# Fitting a minibinder to a Strongyloidea nucleotidyl transferase

How does a small helical protein cover a surface that is oily in one place and charged in the next? This site on a nucleotidyl transferase from Strongyloidea mixes hydrophobic and acidic side chains on its helices with loops that offer backbone hydrogen bonds. A binder has to bury the oily parts without stranding the polar ones.

Target sequence: MAFKAVVLVGGPQKGTRFRPLSLQLPKPLFPIAGVPLVEHHIDQLSQLPGLSEIVLLGSYSSDLFTDFIARCQQTYRISIKYAQEQQPMGTAGGLVAQRDSILGDSPEALFVINGDVCGDLPVDEMVNRIASLPNDSCLLLTTEATREQSGNFGNVVIDNAGRIVHYVDKPTTFVSTHISCGVYLMRMSVLMGLKLDSSKNLWFETDVFPKMASSGKLYALHTTRWWSQTKTAA

Starting minibinder, 82 residues: MDRKEARHRLRRRLELEGALQDLLAAGVLEKELTPEQEEAFERIVERFISIFKRQYSMSREEFDREIDELIEEIKKLKKSVE

Predicted complex (target, then binder):
Amino acid sequence: MAFKAVVLVGGPQKGTRFRPLSLQLPKPLFPIAGVPLVEHHIDQLSQLPGLSEIVLLGSYSSDLFTDFIARCQQTYRISIKYAQEQQPMGTAGGLVAQRDSILGDSPEALFVINGDVCGDLPVDEMVNRIASLPNDSCLLLTTEATREQSGNFGNVVIDNAGRIVHYVDKPTTFVSTHISCGVYLMRMSVLMGLKLDSSKNLWFETDVFPKMASSGKLYALHTTRWWSQTKTAA
Amino acid sequence: MDRKEARHRLRRRLELEGALQDLLAAGVLEKELTPEQEEAFERIVERFISIFKRQYSMSREEFDREIDELIEEIKKLKKSVE
């Protein structure tokens, strides 16, 4: 199977991060705070046969990634590029806005990985799984969280066939201990069917996945391997 | 750098990232710090940047030592802020 990957790296943010300490030089710290997570994904993905290119997608200035990309291409022997968003557009918006540039070689499927997650990701199992699914499917990596923690994540209800029949992002009442890991593998027809409206924002978690679950096109691959999500990664 | 060494250094940097996130979760950016705590946090940020800039010029032993020492400084400040 021929595919590409997109790693969502985010953009400049205010809040509880290193911004106060980096008052003079905020740029050097932002790439440092996120770089190991992004490189972790590059390392794991670069081992997959049939992956042609990794695209880092975010609203940081492109010069922040020039040296990192050059080094990772040499170390991991994979094509890597940066696609810059002009503004934050939601977790799906930048991908849709730059779809032609990102997909140029017409891959059969696309990984989409949130840059603030890490773990021992079973990316080879995901490729094998989606190959057995309909050509209009989206596969989410899922895991189990404690009942206390599940409200912090996208919750999924999974049937006996591995279909996600219900997807609710960060519910205020208990829905499920099964959660989305922020790692997706989707067929090309899914990506080509996404539309960016006049708001120029689109989120997988609230705009895409709930509708796909309702139409029976969203599937789960459960993992028991180590997984974590950071609150403060750039 | 070969892939095996790159993976070792990546794992160590991820450990450092985890320690730093634990410090942020302890509220170091939200709380009123003593001058000593502020100095410690500034030193941690400076060392973090220094490791990033120098990491490919360090021997493995020097790199591992720098990571270990900075993780210990982070843990010390975290306990102080908690």
């Amino acid at each position: 199977m021929a595919f590409k990957a997109v790693v969502l790296v985010g953009g400049p943010q205010k809040g509880t991060r290193f911004r106060p300490l980096s008052l003079q030089l905020p740029k050097p710290l932002f790439p440092i705070a996120g770089v190991p997570l992004v490189e972790h994904h590059i390392d794991q993905l670069s081992q997959l046969p049939g992956l042609s290119e990794i695209v880092l997608l975010g609203s940081y200035s492109s010069d922040l990634f020039t040296d990192f990309i050059a080094r990772c291409q040499q170390t991991y022997r994979i094509s890597i590029k940066y696609a810059q968003e002009q503004q934050p557009m939601g977790t799906a918006g930048g991908l849709v806005a730059q779809r032609d540039s990102i997909l140029g070689d017409s891959p059969e499927a696309l990984f989409v990985i949130n840059g603030d997650v890490c773990g021992d990701l079973p990316v080879d199992e995901m490729v094998n799984r989606i190959a057995s699914l309909p050509n209009d499917s989206c596969l989410l990596l899922t895991t189990e969280a404690t009942r206390e923690q599940s409200g912090n994540f996208g919750n999924v209800v999974i049937d006996n066939a591995g279909r996600i029949v219900h997807y609710v992002d960060k519910p205020t009442t208990f829905v499920s201990t099964h959660i989305s890991c922020g790692v997706y593998l989707m067929r090309m027809s899914v990506l080509m069917g996404l539309k960016l409206d006049s708001s120029k924002n689109l989120w997988f978690e609230t705009d895409v996945f709930p509708k796909m679950a309702s139409s029976g096109k969203l599937y789960a691959l459960h993992t028991t391997r180590w997984w974590s999500q950071t609150k403060t990664a750039a | 750098m070969d892939r095996k060494e790159a993976r070792h250094r990546l794992r160590r940097r991820l450990e450092l990232e985890g320690a730093l996130q634990d410090l942020l979760a302890a509220g170091v950016l939200e709380k009123e710090l003593t001058p000593e705590q502020e100095e410690a946090f500034e030193r941690i940020v400076e060392r973090f940047i220094s490791i990033f800039k120098r990491q490919y010029s360090m021997s493995r032993e020097e790199f591992d030592r720098e990571i270990d020492e900075l993780i210990e400084e982070i843990k010390k400040l975290k306990k102080s802020v908690e």

All structures here are computed, and each effect on binding reflects how a structure prediction model scores the interface, with nothing measured. Every variant is built from and compared with the reference, the best design so far. Edits always refer to the binder.

## 1. Can Phe52Leu trade a ring for a branched chain?

Phe52, on the binder's second helix, rests against target Ile32.

Prediction: The variant is inferior by the score and is set aside. The model cannot place it reliably, so the reason is uncertain, but leucine may cover too little hydrophobic surface.

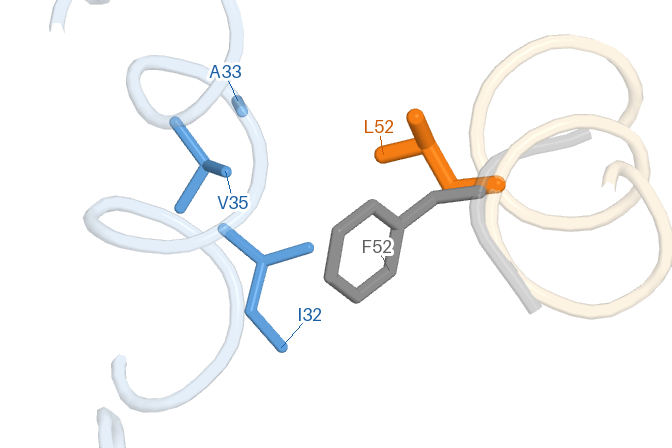
Phe52Leu beside target Ile32, Ala33 and Val35, with the old side chain gray, the new one orange and target residues blue. Throughout, dashed lines are the polar contacts of just the one model drawn; a bond that most other predictions lack is treated as absent in the text.

## 2. What does Ala6Asp + Arg7Gln + Leu29Asp do?

On the first helix, Ala6 grazes target Thr75 and Tyr76, while Arg7 forms a salt bridge with target Asp43 and a hydrogen bond to Gln47. Binder Leu29, in a loop, has no stable contact.

Prediction: A large predicted loss, with no dependable binding geometry. Adding negative charge near an acidic surface could be responsible, but the edits cannot be separated.

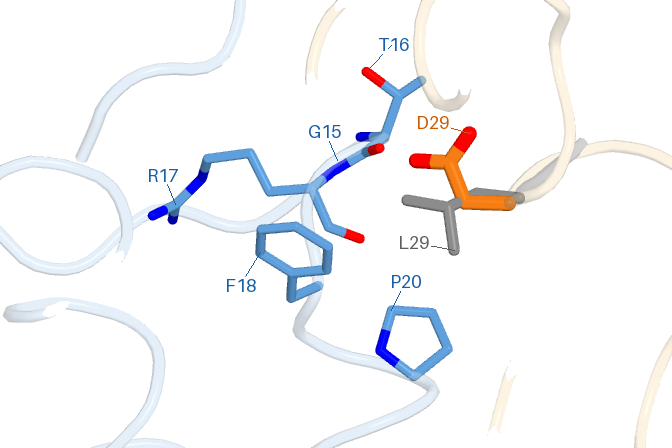
Leu29Asp, overlaid on the reference pose, near target Arg17, Phe18 and Pro20.

## 3. How does Glu17His + Gln21Glu + Ser59Pro fare?

Farther along the first helix, Glu17 touches target Ala33 and Gln21 touches target Thr230. Loop residue Ser59 has no regular partner.

Prediction: The predicted effect is strongly positive, and this variant becomes the reference.

His17 hydrogen-bonds to the backbone of target Ala33 and lies against Leu37 and Thr230. Glu21 hydrogen-bonds to the backbone of target Lys231 and Thr232, and to the Thr232 side chain. The binder shifts, bringing its Val45 onto target Leu25, while Pro59 stays out of contact. The new hydrogen bonds are a plausible cause, though no edit is tested alone.

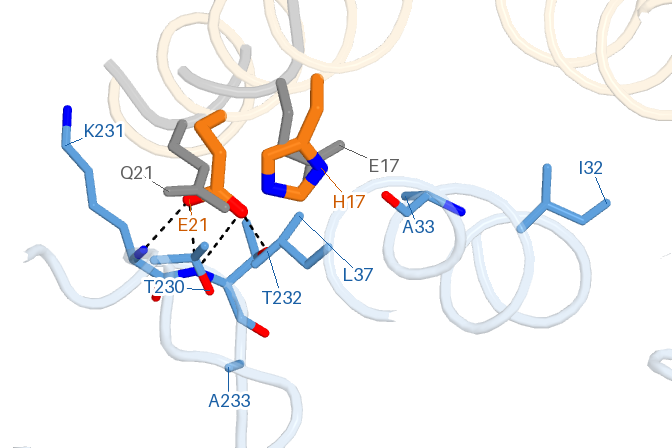
Gln21Glu and Glu17His among target Ala33, Leu37, Thr230, Lys231 and Thr232.

## 4. What follows from Arg7Gln + Leu14Phe + Glu38Ile?

Arg7 pairs with target Asp43, and Leu14, on the same helix, sits against target Pro36 and Leu37. Second-helix Glu38 skims target Pro20.

Prediction: The combination is predicted to impair binding and is dropped. Gln7 keeps a hydrogen bond to target Asp43 without the salt bridge, Phe14 also reaches target His40 and Cys118, and Ile38 has no stable contact. The ring may crowd its site, but the contacts identify no culprit.

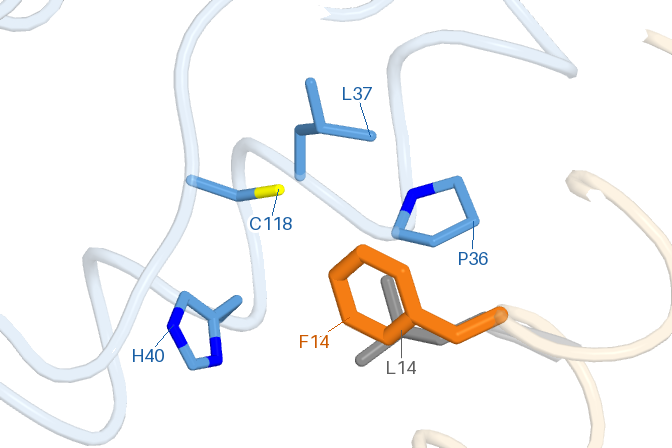
Leu14Phe with target Pro36, Leu37, His40 and Cys118.

## 5. What happens with Arg7Asn alone?

This edit puts a short, neutral amide in place of the arginine that leans on target Asp43 and pairs with its charge.

Prediction: A predicted gain, so Asn7 enters the reference. It hydrogen-bonds to target Asp43, suggesting that the salt bridge is dispensable. Asparagine has less flexibility to lose on binding, though the contacts alone do not explain the gain.

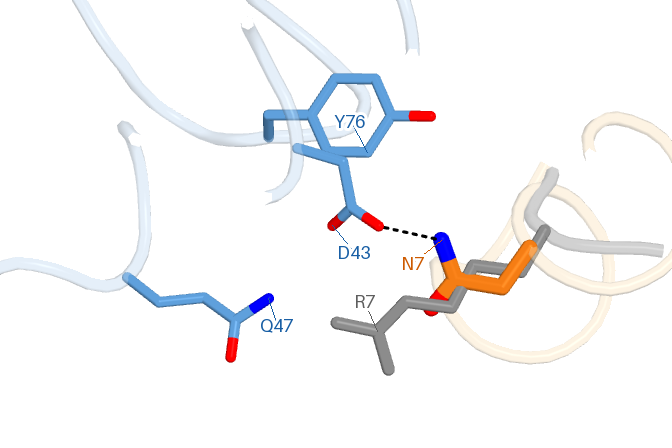
Arg7Asn near target Asp43, Gln47 and Tyr76.

## 6. How does Arg3Tyr + Asn7Arg + Phe48Trp compare?

Early in the first helix, Arg3 forms a salt bridge with target Asp43, hydrogen-bonds to its backbone and to Ser46, and touches Tyr76. Asn7 also bonds to target Asp43. Second-helix Phe48 covers target Ile32 and Ala33.

Prediction: This variant is superior by the score, and all three edits carry forward.

Tyr3 hydrogen-bonds to target Asp43 and Gln47 and rests on Tyr76, while Arg7 regains its salt bridge. Trp48 extends the hydrophobic coverage to target Leu29. Elsewhere, binder Val45 gains target Pro26, and binder Asp22 loses a salt bridge to target Lys231. Because position 7 simply reverses a favorable edit, the benefit probably involves Tyr3, Trp48 or both.

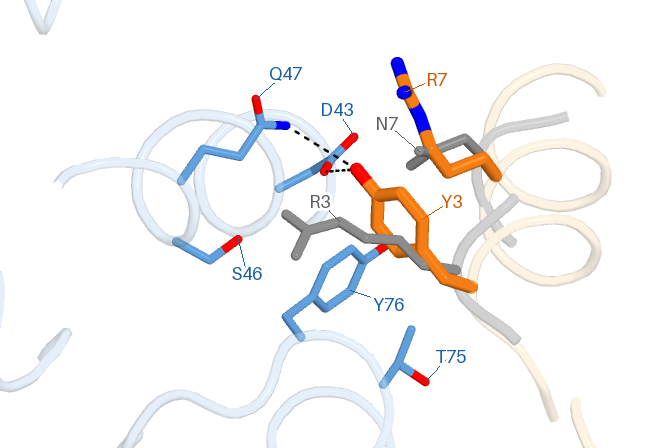
Arg3Tyr and Asn7Arg with target Asp43, Ser46, Gln47 and Tyr76.

## 7. Does the charge reversal Lys79Glu matter?

Lys79 lies on the third helix and makes no sustained contact with the target.

Prediction: The predicted effect is neutral, and the reference stands. Glu79 finds no partner either, so this charge is probably too remote to count.

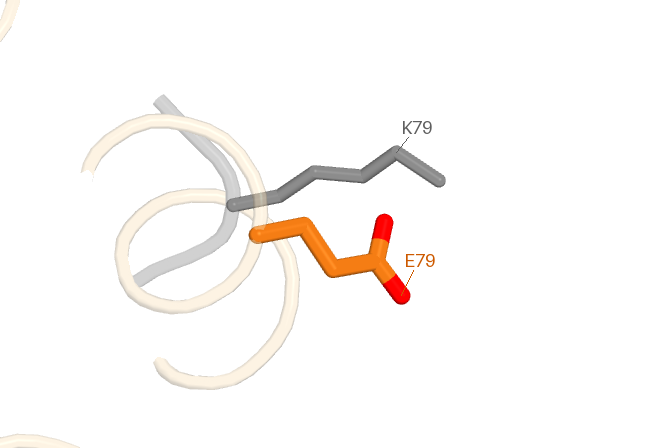
Lys79Glu, with no target residue near enough to draw.

## 8. What comes of Leu10Phe + Val28Pro + Glu38Trp?

First-helix Leu10 nestles among target Pro36, Glu39 and His40. Loop residue Val28 has no stable contact, and Glu38 only brushes target Pro20.

Prediction: The variant is far inferior by the score, and its placement is unreliable. Phenylalanine may fit poorly or proline may distort the loop, but any of the edits could contribute.

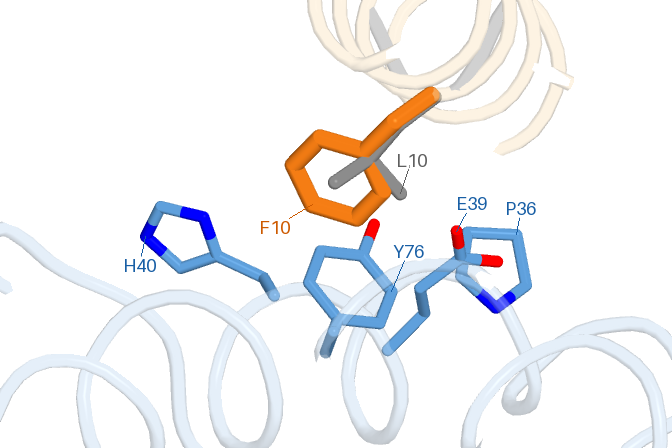
Leu10Phe, overlaid on the reference pose, among target Pro36, Glu39, His40 and Tyr76.

## 9. What does Leu10Met change?

Methionine is hydrophobic and unbranched. It replaces the branched leucine that meets target Pro36, Glu39 and His40.

Prediction: A large predicted loss, so Leu10 stays. Met10 touches target Glu39, His40 and Asp43 but leaves Pro36. Binder Glu21 also loses its hydrogen bond to the backbone of target Thr232. Leucine's shape seems to matter, perhaps because it seats the whole helix.

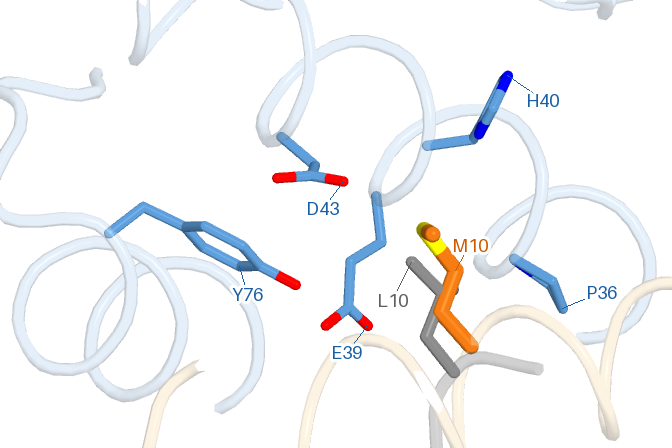
Leu10Met with target Pro36, Glu39, His40 and Asp43.

## 10. How does Ala6Tyr affect the interface?

Ala6 makes only glancing contact with target Glu39, Thr75 and Tyr76. Tyrosine adds a ring and a hydroxyl.

Prediction: The predicted effect is strongly negative. No trustworthy arrangement emerges, and a reasonable guess is that the gap cannot hold a ring.

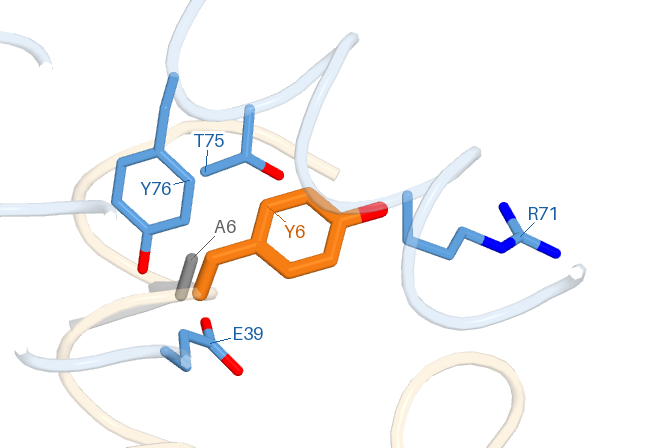
Ala6Tyr, overlaid on the reference pose, near target Glu39, Arg71, Thr75 and Tyr76.

## 11. What does Phe52Arg bring?

Phe52 now lies against target Ile32 and Val35. Arginine is longer and positively charged.

Prediction: The edit is predicted to impair binding severely, and the model settles on no convincing complex. Pulling a charge out of water to face hydrophobic side chains is likely to be costly.

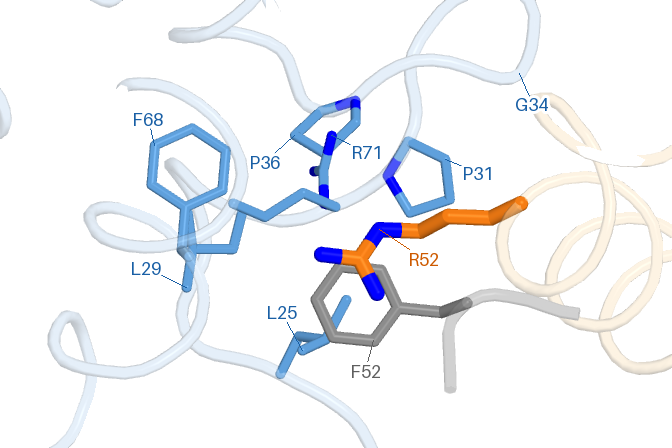
Phe52Arg with target Leu29, Pro31, Pro36, Phe68 and Arg71.

## 12. What is the effect of Leu33Phe?

Binder Leu33 sits in the loop between the first two helices, without a consistent target partner.

Prediction: The score is essentially unchanged, and the edit is not kept. Phe33 reaches target Leu23, but this peripheral contact apparently adds little.

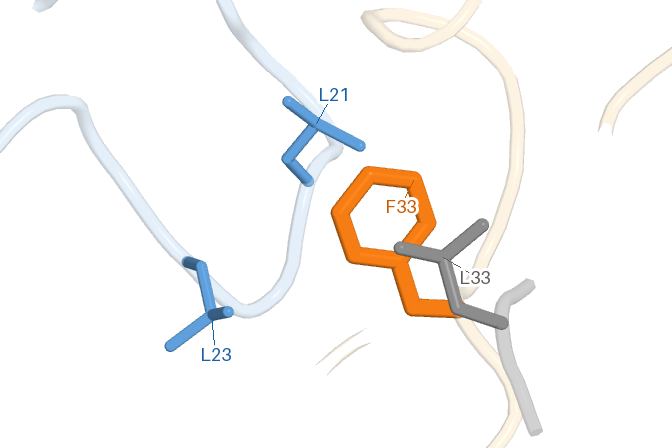
Leu33Phe beside target Leu21 and Leu23.

## 13. How does Ala6Val fare?

Valine adds two methyl groups where alanine lightly meets target Glu39, Thr75 and Tyr76.

Prediction: A predicted loss. Val6 presses against target Thr75, but binder Arg7 loses its packing against target Asp43, as does binder Leu10 against target His40. Extra bulk may wedge the helix away, which would also fit the larger loss with tyrosine.

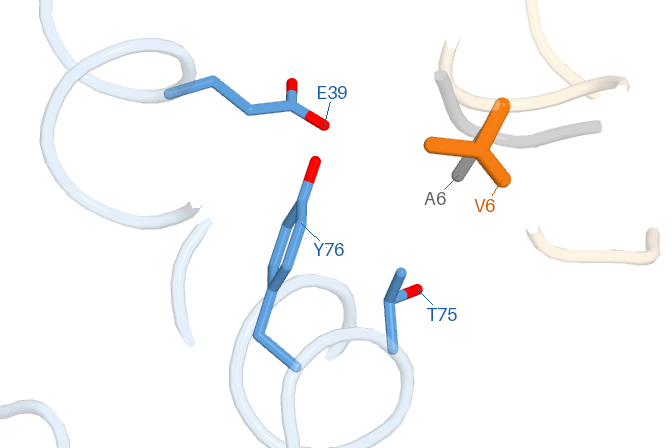
Ala6Val near target Glu39, Thr75 and Tyr76.

## 14. What happens with Phe52Asn?

A small polar amide replaces the ring that covers target Ile32 and Val35.

Prediction: The variant is inferior by the score. Asn52 retains only target Ile32. The binder shifts, its Ile49 gaining target Leu29 and its Val45 losing target Pro26. Together with the leucine and arginine results, this suggests that the patch prefers a broad hydrophobic ring.

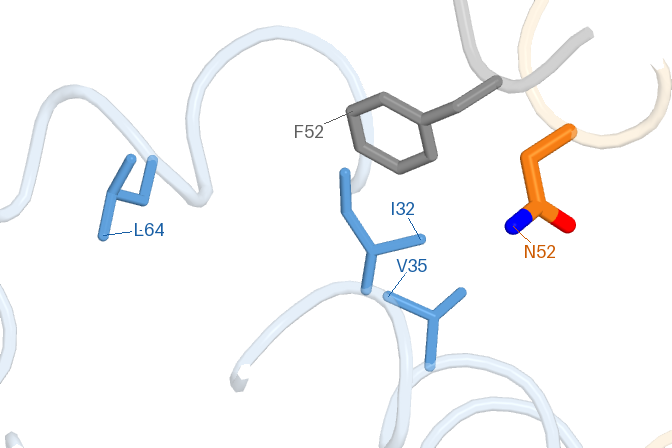
Phe52Asn with target Ile32, Val35 and Leu64.

## 15. What does Leu29Glu do in the loop?

In the current reference, binder Leu29 rests on target Phe18. Glutamate puts a negative charge there.

Prediction: The predicted effect is negative. Glu29 forms a salt bridge with target Arg17 and hydrogen-bonds to the backbone of Phe18 and Arg19. However, binder Val45 and Trp48 both lose target Leu29, and Val45 also loses target Pro26. The new contacts may not repay the disturbed hydrophobic packing.

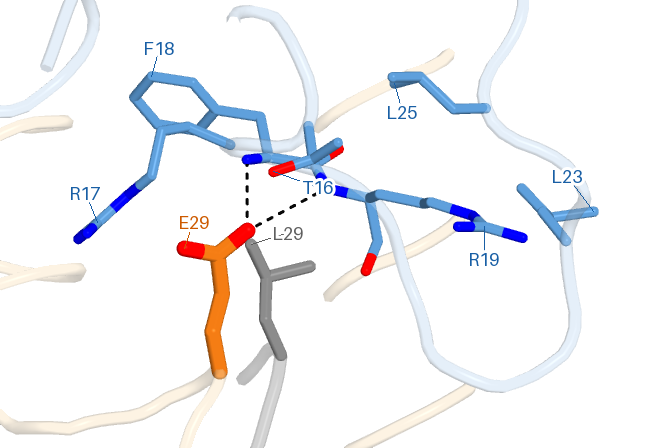
Leu29Glu near target Arg17, Phe18 and Arg19.

## 16. How does Leu10Phe + Glu38Met + Glu42Thr compare?

Leu10 contacts target Pro36, Glu39 and His40. On the second helix, Glu38 just reaches target Pro20, and Glu42 grazes target Ser22.

Prediction: A large predicted loss. In a shifted pose, Met38 meets target Leu21 and Thr42 meets target Leu25, while Phe10 loses target Pro36. That echoes Leu10Met and makes position 10 the likeliest cause, though this variant does not isolate it.

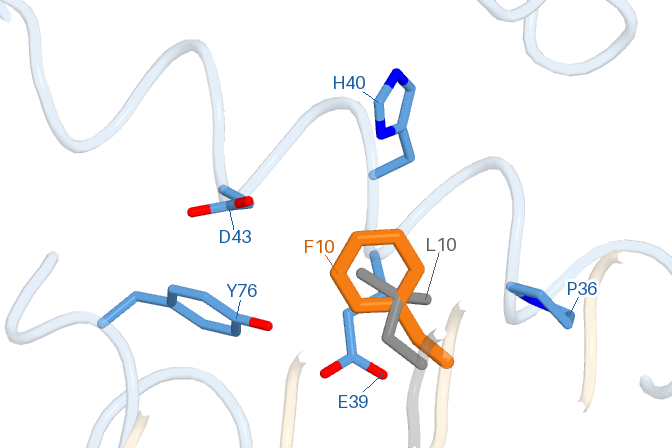
Leu10Phe with target Pro36, Glu39, His40 and Asp43.

## What this target wants from a binder

The best design is variant 6, which differs from the start by Arg3Tyr + Glu17His + Gln21Glu + Phe48Trp + Ser59Pro. It is far superior to the start by the score, and its interface is modelled with confidence.

Final sequence: MDYKEARHRLRRRLELHGALEDLLAAGVLEKELTPEQEEAFERIVERWISIFKRQYSMPREEFDREIDELIEEIKKLKKSVE

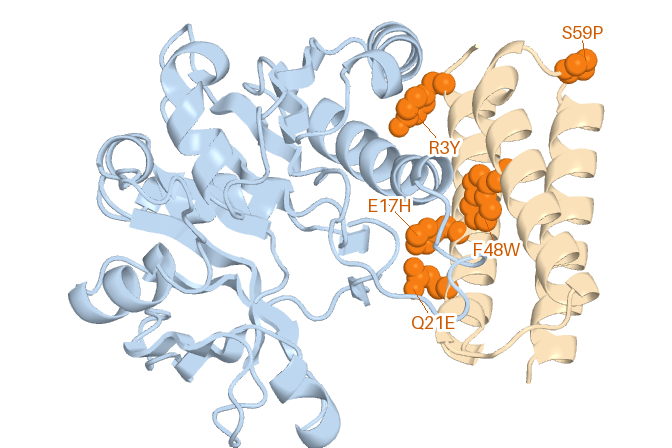
The final complex, with the target pale blue, the binder pale orange and the side chains that differ from the start as orange spheres.

The predictions favor a closely fitted hydrophobic center. On the first helix, that means leucines at 10 and 14 around target Pro36, with the clearest evidence for Leu10. On the second, Val45, Trp48 and Phe52 cover target Pro26, Leu29, Ile32, Ala33 and Val35, and phenylalanine outscores every replacement tried at 52.

Around that center, they favor well-placed polar groups. Binder Tyr3 and Arg7 engage target Asp43, although asparagine also serves at 7, and binder Arg13 pairs with target Glu39. His17 and Glu21, which arrive together in the largest predicted gain, hydrogen-bond to the target backbone at Ala33 and Thr232.

The predictions argue against enlarging Ala6, reshaping Leu10, or putting a smaller or charged residue at 52. They also give little reason to chase peripheral contacts, especially at the expense of the central packing.